Nanobody edits against a RelE/ParE-family toxin from Nocardia, worked through one mutant at a time

The difficulty with this site is that it is greasy and charged at once. The target is a type II toxin-antitoxin system toxin of the RelE/ParE family, from Nocardia (the sequence may be one domain of it). Its helices offer leucine, isoleucine and tyrosine side chains, but lysine, arginine and aspartate sit among them. Beside the helices runs a strand whose backbone can hydrogen-bond with a binder. A good binder has to cover the nonpolar patches, pair with the strand and avoid burying a charge without a partner.

The structures and affinity outcomes here are all computed; nobody has measured binding, so read them as predictions.

Target sequence: MRDTTAAKLVQFVGRPLDELRDFPAEAKDEAGHHIYLAQLGDTPPGSKAMPDIGRGVREIRIAENDGWFRVLYIAELKGRVWVLHCFQKKSNQIPKTAKDMGIKRYKLAVDEAKEL
Starting nanobody, the first working design: QVKLEESGGGSVQTGGSLRLTCAASGRISGVDAIGWFRQAPGKEREFVSGILTRGPLAGYADSVKGRFTISRDNAKNTVDLQMNSLKPEDTAIYYCAAARLPVVSNNAELYDYWGQGTQVTVSS

Here is the predicted structure of the unmutated complex.
């Protein structure tokens, strides 16, 4: 662990805070840990770049129980981490609805960031 | 229930220092983050600093970065905010807040429990 204590703040765009709260406890704790790494400027292990959603967007990937949990976020925008969407999937492919939500909230985050 | 009690507020001259303490009691095992917010008269409540109850992650509002330091003592269940180089703009009621998610965020709705607040007054 680095000895730096300063970290990027995290903002939730739209409803992903409620979505994260709905994760099972183990997945929620693991998601928090990955978001913690992103707040330090690190790349969470096993995360995937998602350029189709937006510049700097990544997908935190969590396997828990018999499901796959995902957190879409912007790694850096105006000195912050922006959480866009938290969801569960049952297959290898990202659902079209989750990708569309990510794109929609990416645009919202960019607009909100203009006010910083 | 989680109860939060702030202490250490008071009056100080510009350039001075104060140390705020947030003491947590009750069912604290589910508390993953502690934050400090402040509210000046006629303004909205704003984020100051936050810390996870586990690990060294801390975050700061730009207006206090470099001047304020947040720390925790898990044995005492306290979180301290050391405020140095205080300015009149820091005058506000300071609130401690607790969240059940392990993230440091400036979003007040993340925080489920709130203290009563402690007044900090910085004179010119």
């Amino acid at each position: 662990m680095r000895d730096t204590t300063a970290a990027k703040l995290v903002q939730f765009v739209g409803r992903p805070l409620d979505e994260l709260r709905d994760f099972p406890a183990e997945a929620k704790d693991e998601a928090g840990h990955h978001i913690y790494l992103a707040q330090l400027g690190d790349t969470p292990p096993g995360s995937k770049a998602m350029p189709d959603i937006g510049r700097g967007v990544r997908e935190i990937r969590i396997a828990e129980n018999d499901g796959w949990f995902r957190v879409l976020y912007i790694a850096e925008l105006k000195g912050r981490v922006w959480v866009l969407h938290c969801f569960q999937k049952k297959s290898n492919q990202i659902p079209k609805t989750a990708k569309d939500m990510g794109i929609k909230r990416y645009k919202l985050a960019v607009d909100e960031a203009k006010e910083l | 229930q989680v109860k939060l009690e702030e202490s250490g507020g008071g009056s100080v001259q510009t350039g001075g220092s104060l140390r705020l303490t947030c003491a947590a009691s009750g069912r604290i095992s589910g508390v993953d983050a502690i934050g400090w917010f402040r509210q000046a008269p006629g303004k909205e409540r704003e984020f100051v600093s936050g810390i996870l109850t586990r690990g060294p992650l801390a975050g700061y509002a730009d207006s206090v970065k470099g001047r304020f330091t947040i720390s925790r003592d898990n044995a005492k269940n306290t979180v301290d905010l050391q405020m140095n180089s205080l300015k009149p703009e820091d005058t506000a009621i300071y609130y401690c807040a607790a969240a059940r998610l392990p993230v440091v965020s400036n979003n007040a709705e993340l925080y489920d429990y709130w203290g009563q607040g402690t007044q900090v007054t910085v004179s010119s």

Numbering is sequential along each chain, not an antibody scheme. In the starting model, the binder's CDR3 did most of the work. Its Leu101, Val103 and Leu110 met nonpolar target side chains, Val104 paired with the target's Val10 through the backbone, and Asp112 formed a salt bridge with the target's Arg21. CDR2 lay near the target's Tyr36, and CDR1 placed Asp32 close to the target's Asp29, a like-charge pair.

1. The first mutant carried leucine 57 to valine, in CDR2. The leucine had touched the target's Ala7, Tyr36, Gln39 and Leu40. The edit was expected to leave affinity about unchanged, so the working design stayed as it was. Valine kept all of those neighbours except Gln39. Elsewhere, the binder's Asn107 gained contact with the target's Phe12 and a side-chain hydrogen bond to its backbone, and Asp32 moved away from Asp29. Valine is smaller but still nonpolar, which probably explains the small effect.

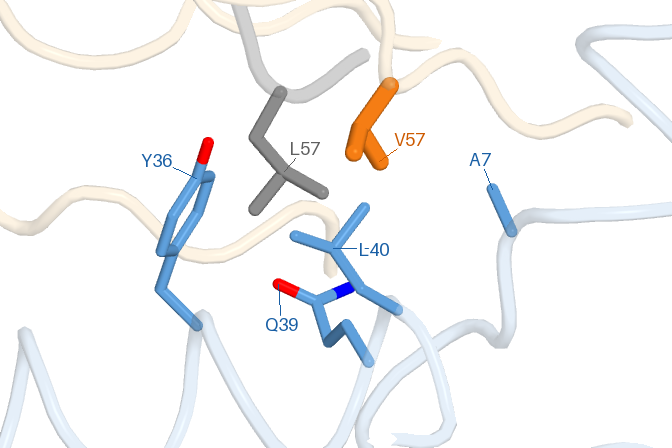
Close-up of leucine 57 to valine with the target's Ala7, Tyr36, Gln39 and Leu40; the old side chain is gray, the new one orange and the target's residues blue. These views use one predicted model apiece and draw its polar contacts as dashes; the discussion ignores those that don't recur across predictions.

2. The next mutant changed aspartate 112 to threonine, near the end of CDR3. The aspartate had held the salt bridge with the target's Arg21. No real change in affinity was expected, and the edit was not carried forward. Threonine made only slight contact with Arg21, while the binder's Asn106 picked up a hydrogen bond to the target's Gln11. The salt bridge may have added little overall, since charged groups must give up water to pair.

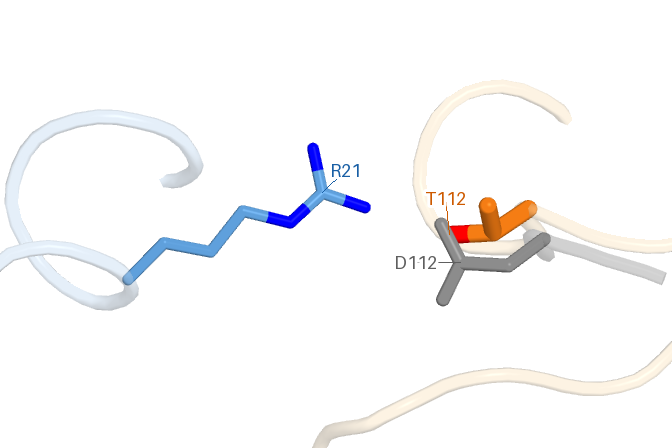
Close-up of aspartate 112 to threonine with the target's Arg21.

3. This mutant combined two CDR3 edits, valine 103 to serine and asparagine 106 to lysine. Val103 had sat against the target's Val10 and Ile35, and Asn106 against its Leu9. Together the edits were expected to reduce affinity greatly, and the working design was kept. The model could not place the mutant reliably, so there are no new contacts to read. Both edits put a more polar or charged group beside nonpolar residues, a likely reason, but the pair doesn't show which one mattered more.

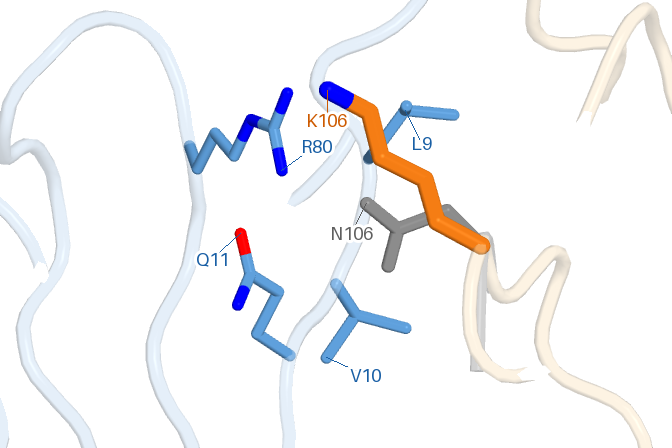
Close-up of asparagine 106 to lysine, laid onto the earlier design's pose, with the target's Leu9, Val10, Gln11 and Arg80.

4. Here leucine 101 became aspartate, in CDR3. The leucine had touched the target's Leu20 and the side chain of its Lys28. A large reduction in affinity was expected from this single edit, and it was dropped. The mutant had no dependable modelled pose. Aspartate might have been hoped to attract Lys28, but it is a poor match for Leu20, and losing that nonpolar contact probably cost more.

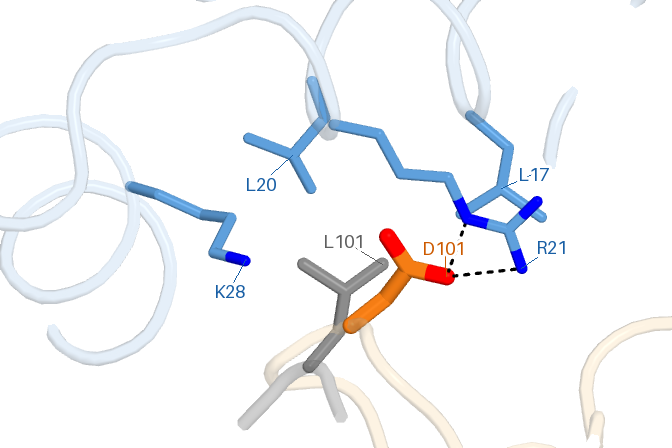
Close-up of leucine 101 to aspartate with the target's Leu17, Leu20, Arg21 and Lys28.

5. Proline 56 to leucine came next, in CDR2, where the proline had rested on the target's Tyr36. Affinity was expected to stay about level, and the working design did not change. The new leucine left Tyr36 and only grazed the target's Arg2, while the binder's Asn106 gained a hydrogen bond to Gln11. The proline's contact with Tyr36 was perhaps worth little by itself.

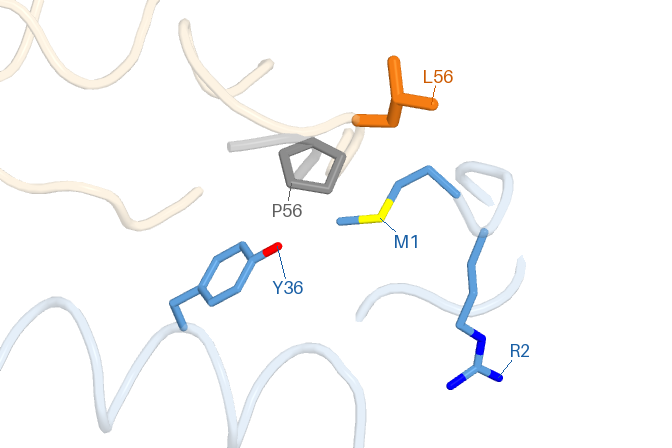
Close-up of proline 56 to leucine with the target's Met1, Arg2 and Tyr36.

6. This mutant paired alanine 58 to asparagine in CDR2 with leucine 110 to glutamate in CDR3. Ala58 had paired backbone to backbone with the target's Thr5 and Ala7. Leu110 had touched the target's Leu17, and its backbone had hydrogen-bonded to Arg21. The combination was expected to reduce affinity, so neither edit was kept. No trustworthy pose came out of the model. A charged glutamate is a poor partner for Leu17, which may be part of the reason, but the two effects can't be separated.

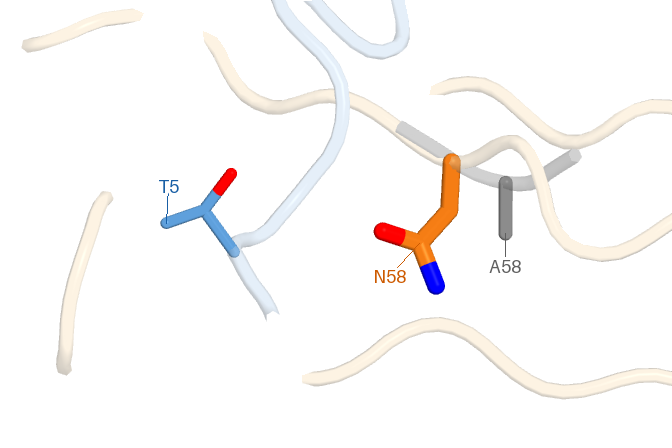
Close-up of alanine 58 to asparagine with the target's Thr5.

7. Two neighbouring CDR2 positions changed together: leucine 57 to arginine and glycine 59 to aspartate. Leu57 had its contacts with Ala7, Tyr36, Gln39 and Leu40 of the target, and Gly59 lay lightly against Ala7 and Leu9. Reduced affinity was the expectation, and the working design stood. The mutant's pose was too uncertain to give contacts. Two charges now faced a largely nonpolar patch, which likely hurt, though the share of each is unknown.

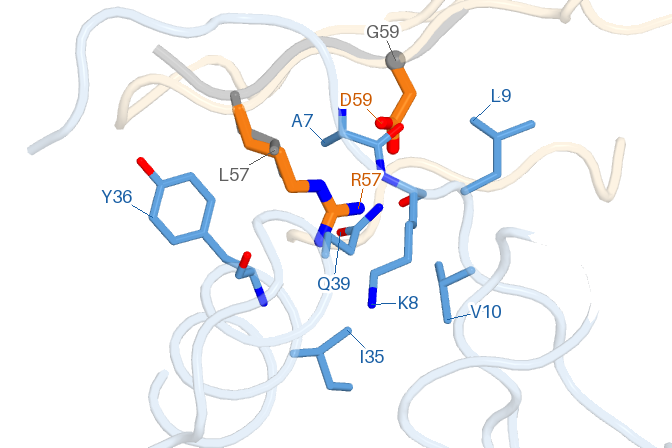
Close-up of leucine 57 to arginine and glycine 59 to aspartate, laid onto the earlier design's pose, with the target's Ala7, Lys8, Leu9, Val10, Ile35, Tyr36 and Gln39.

8. Glycine 59 to isoleucine was joined by serine 105 to lysine. The glycine had its light contact with the target's Ala7 and Leu9. The serine side chain had touched Val10 and hydrogen-bonded to its backbone. As a pair, these edits were expected to reduce affinity and were left out. Again the model gave no reliable placement. Both new side chains are much bigger than the ones they replaced, so crowding is a reasonable guess, but neither edit can be blamed alone.

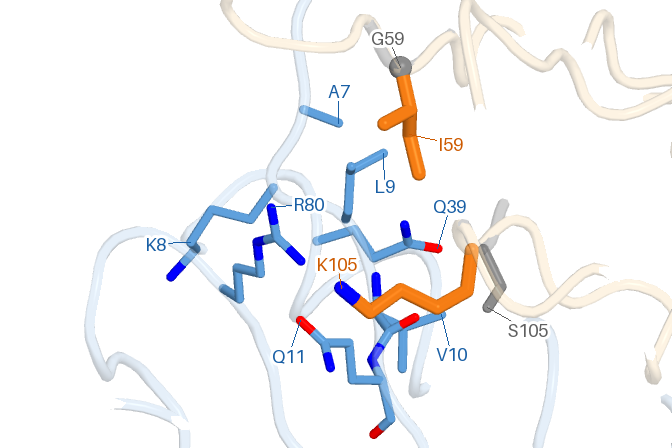
Close-up of serine 105 to lysine and glycine 59 to isoleucine, laid onto the earlier design's pose, with the target's Ala7, Lys8, Leu9, Val10, Gln11, Gln39 and Arg80.

9. Position 56 was edited again, this time proline 56 to valine. The proline still had its contact with the target's Tyr36. The mutant was expected to bind about as well as the working design, which was retained. Valine made only faint contacts, with the target's Asp3, Thr4, Thr5 and Tyr36. As with leucine at this position, the side chain seems to count for little.

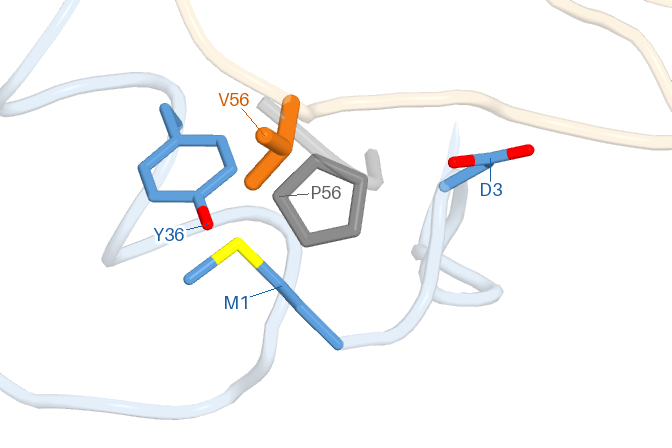
Close-up of proline 56 to valine with the target's Met1, Asp3 and Tyr36.

10. Proline 56 to leucine returned, now alongside valine 104 to proline in CDR3. Pro56 touched Tyr36. Val104 paired backbone to backbone with the target's Val10, and its backbone also hydrogen-bonded to Gln39. This double mutant was expected to reduce affinity, and the working design was unchanged. Its pose could not be modelled with confidence. Leucine 56 alone had made little difference, so suspicion falls on proline 104: proline has no backbone N–H and is poorly suited to strand-like pairing.

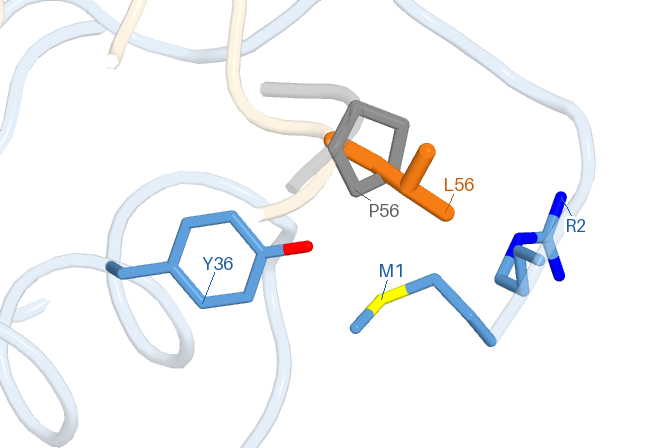
Close-up of proline 56 to leucine, laid onto the earlier design's pose, with the target's Met1, Arg2 and Tyr36.

11. Glycine 59 to glutamate was combined with proline 102 to glycine. Gly59 had brushed the target's Ala7 and Leu9, and Pro102 had sat against its Gly32. The pair was expected to lower affinity by a wide margin and went no further. No usable pose was available. Glutamate brings both bulk and charge to a spot that had held neither, a plausible cause, but the loss of Pro102 may have contributed as much.

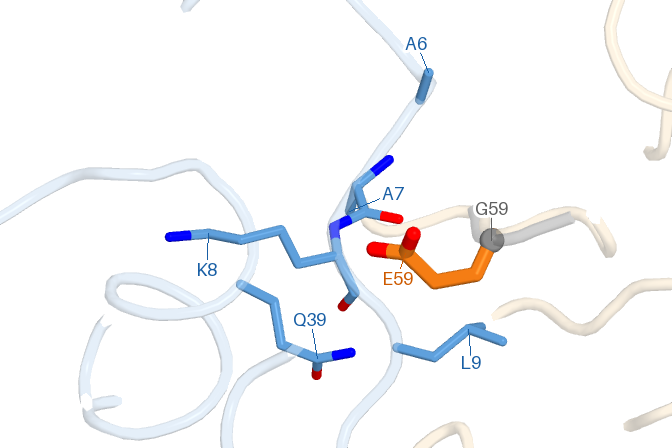
Close-up of glycine 59 to glutamate, laid onto the earlier design's pose, with the target's Ala6, Ala7, Lys8, Leu9 and Gln39.

12. Two CDR3 residues became methionine: leucine 101 and valine 104. Leu101 had covered the target's Leu20 and Lys28, while Val104 had made its backbone hydrogen bonds with Val10 and Gln39. Expected affinity was much the same, so the working design carried on. Both methionines reproduced the contacts of the residues they replaced, although the binder's Leu57 lost touch with Gln39 and Asp32 no longer sat near Asp29. Methionine is nonpolar and flexible, which fits its acceptance here.

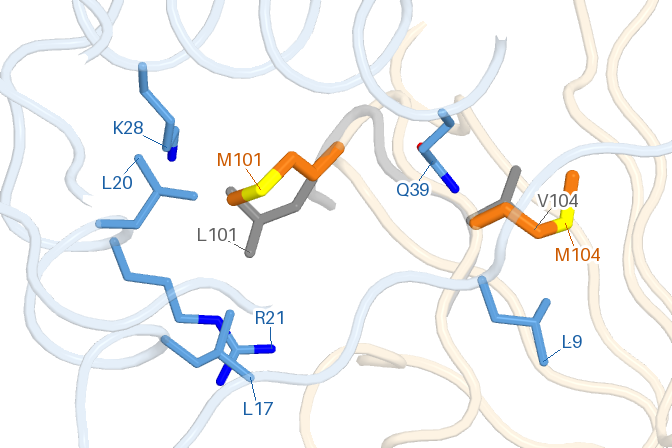
Close-up of valine 104 to methionine and leucine 101 to methionine with the target's Leu9, Leu17, Leu20, Arg21, Lys28 and Gln39.

13. This mutant held leucine 57 to glycine and alanine 58 to threonine. Leu57 had touched Ala7, Tyr36, Gln39 and Leu40 of the target, and Ala58 had paired through its backbone with Thr5 and Ala7. The pair was expected to make no clear difference to affinity, and neither edit was adopted. Glycine kept only a trace of contact with Ala7, and Thr58 kept the backbone pairing with Ala7 but not with Thr5. The lost contacts would suggest a penalty, so they don't explain the level result.

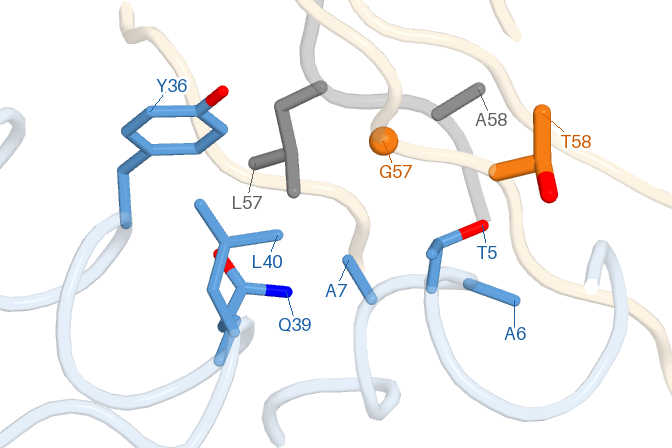
Close-up of alanine 58 to threonine and leucine 57 to glycine with the target's Thr5, Ala6, Ala7, Tyr36, Gln39 and Leu40.

14. A single CDR3 edit followed, asparagine 106 to valine. The asparagine had lain against the target's Leu9. This edit was expected to enhance affinity greatly, and the mutant became the working design. Val106 touched both Leu9 and Gln11 and paired backbone to backbone with Val10. Asn107 also gained contact with Phe12 and a side-chain hydrogen bond to its backbone, and Asp32 left Asp29. Those last two changes had appeared in the first mutant without any benefit, so the likelier reason is that nonpolar valine suits Leu9 better than polar asparagine does.

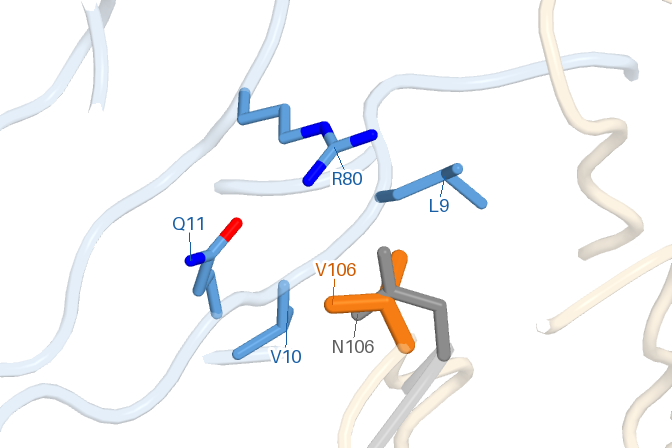
Close-up of asparagine 106 to valine with the target's Leu9, Val10, Gln11 and Arg80.

15. With Val106 in place, leucine 57 to glycine was made alone. The leucine was again in contact with the target's Ala7, Tyr36, Gln39 and Leu40. A further large gain in affinity was expected, and this mutant became the new working design. Gly57 had only slight contacts, with Asp3, Thr5, Ala7 and Leu40. Nearby, Pro56 exchanged a backbone pairing with Thr5 for a backbone hydrogen bond to Tyr36, and Pro102 reached Tyr36. The contacts explain the size of the gain poorly. Glycine had brought no gain earlier beside Thr58 and without Val106, and either difference could be why.

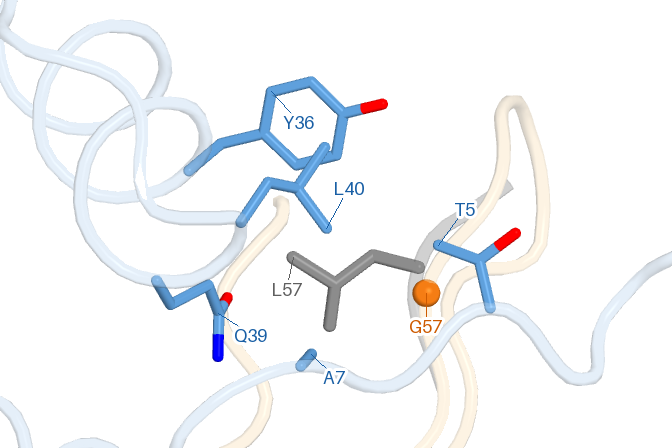
Close-up of leucine 57 to glycine with the target's Thr5, Ala7, Tyr36, Gln39 and Leu40.

16. Glycine 55 to leucine in CDR2 was combined with leucine 110 to phenylalanine in CDR3. Gly55 had lightly touched the target's Asp3 and Tyr36, and Leu110 had met Leu17 and hydrogen-bonded to Arg21 through its backbone. Together they were expected to enhance affinity, and both were carried forward. Leu55 now lay against Tyr36, and Phe110 covered both Phe12 and Leu17, though Pro102 lost Tyr36 and Ser105 lost its contact with the Val10 side chain. Added nonpolar cover is the probable reason, with the credit shared between the edits.

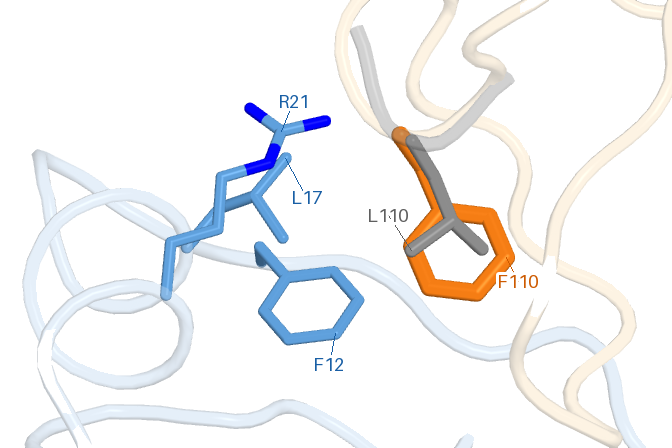
Close-up of leucine 110 to phenylalanine with the target's Phe12, Leu17 and Arg21.

17. Leucine 52 to isoleucine was tried next, in CDR2, where the leucine had rested on the target's Tyr36. Affinity was expected to hold about steady, and the working design was not replaced. Ile52 kept the contact, and Pro102 touched Tyr36 again. The two side chains are equal in size and both nonpolar, so a near-tie is unsurprising.

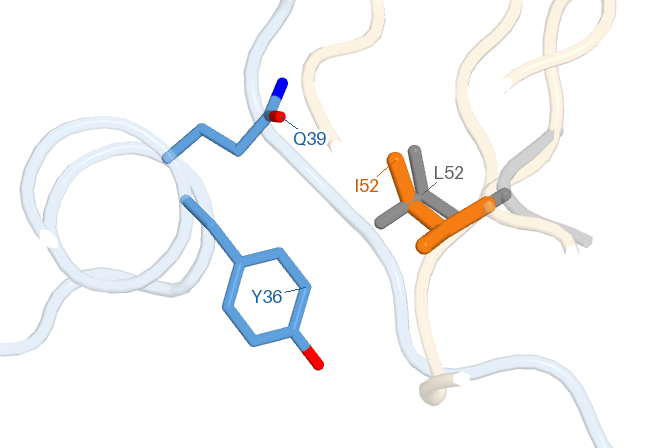
Close-up of leucine 52 to isoleucine with the target's Tyr36 and Gln39.

18. Proline 56 to phenylalanine put an aromatic ring in CDR2. In the working design the proline touched the target's Thr5, and its backbone hydrogen-bonded to Tyr36. The edit was expected to have little effect on affinity and was not kept. Phe56 settled against the target's Arg2 instead, and Pro102 gained contact with Tyr36. The new contacts may simply have offset the old ones.

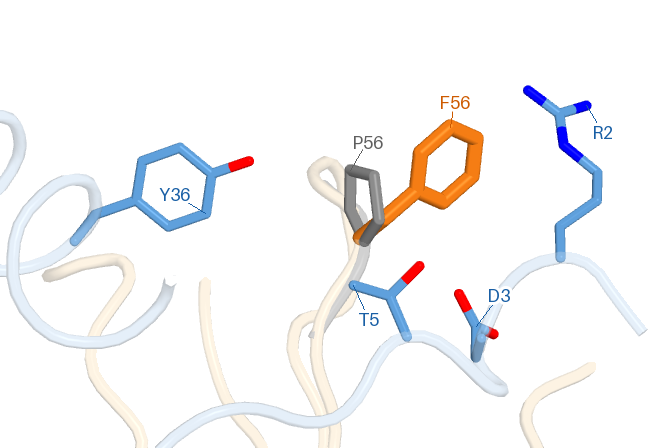
Close-up of proline 56 to phenylalanine with the target's Arg2, Asp3, Thr5 and Tyr36.

The best design overall was therefore the mutant from paragraph 16, with Leu55, Gly57, Val106 and Phe110. It is expected to bind far more tightly than the starting nanobody.

Best design: QVKLEESGGGSVQTGGSLRLTCAASGRISGVDAIGWFRQAPGKEREFVSGILTRLPGAGYADSVKGRFTISRDNAKNTVDLQMNSLKPEDTAIYYCAAARLPVVSVNAEFYDYWGQGTQVTVSS

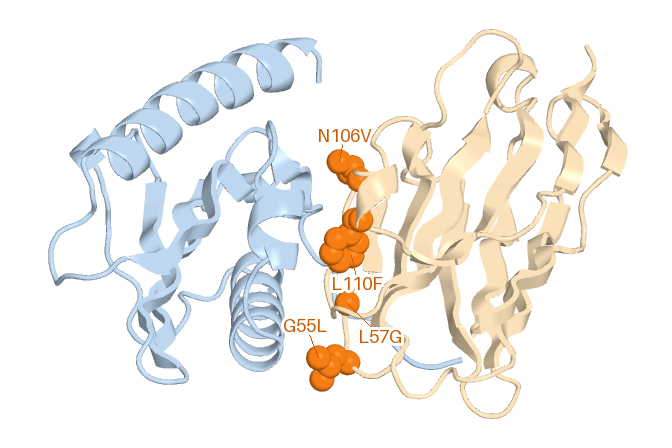
The whole final complex, with the target in pale blue, the binder in pale orange, and the side chains that differ from the start as orange spheres.

What does this target want from a binder? The predictions favor a CDR3 that is nonpolar where it meets the target's strand and helices. Position 106 wants valine, beside Leu9. Position 101 wants leucine, with methionine apparently tolerated, and aspartate should be avoided. Position 104 works mainly through its backbone, so valine or methionine will do, but proline probably won't. Keeping Val103 and Ser105 is the cautious choice, since their replacements failed only in company with other edits.

In CDR2, glycine at 57 is favored once Val106 is present, for reasons the contacts don't settle. Glycine is also the safe choice at 59, where aspartate, isoleucine and glutamate all went with losses, though never alone. Leu55 and Phe110 are favored as a pair, and their separate worth is unknown. Position 52 accepts leucine or isoleucine, and position 56 tolerates proline, leucine, valine or phenylalanine, so neither looks like a place for easy gains.

Above all, avoid placing charges against the nonpolar patches. Even the salt bridge from Asp112 to the target's Arg21 looked dispensable when tested in the starting design.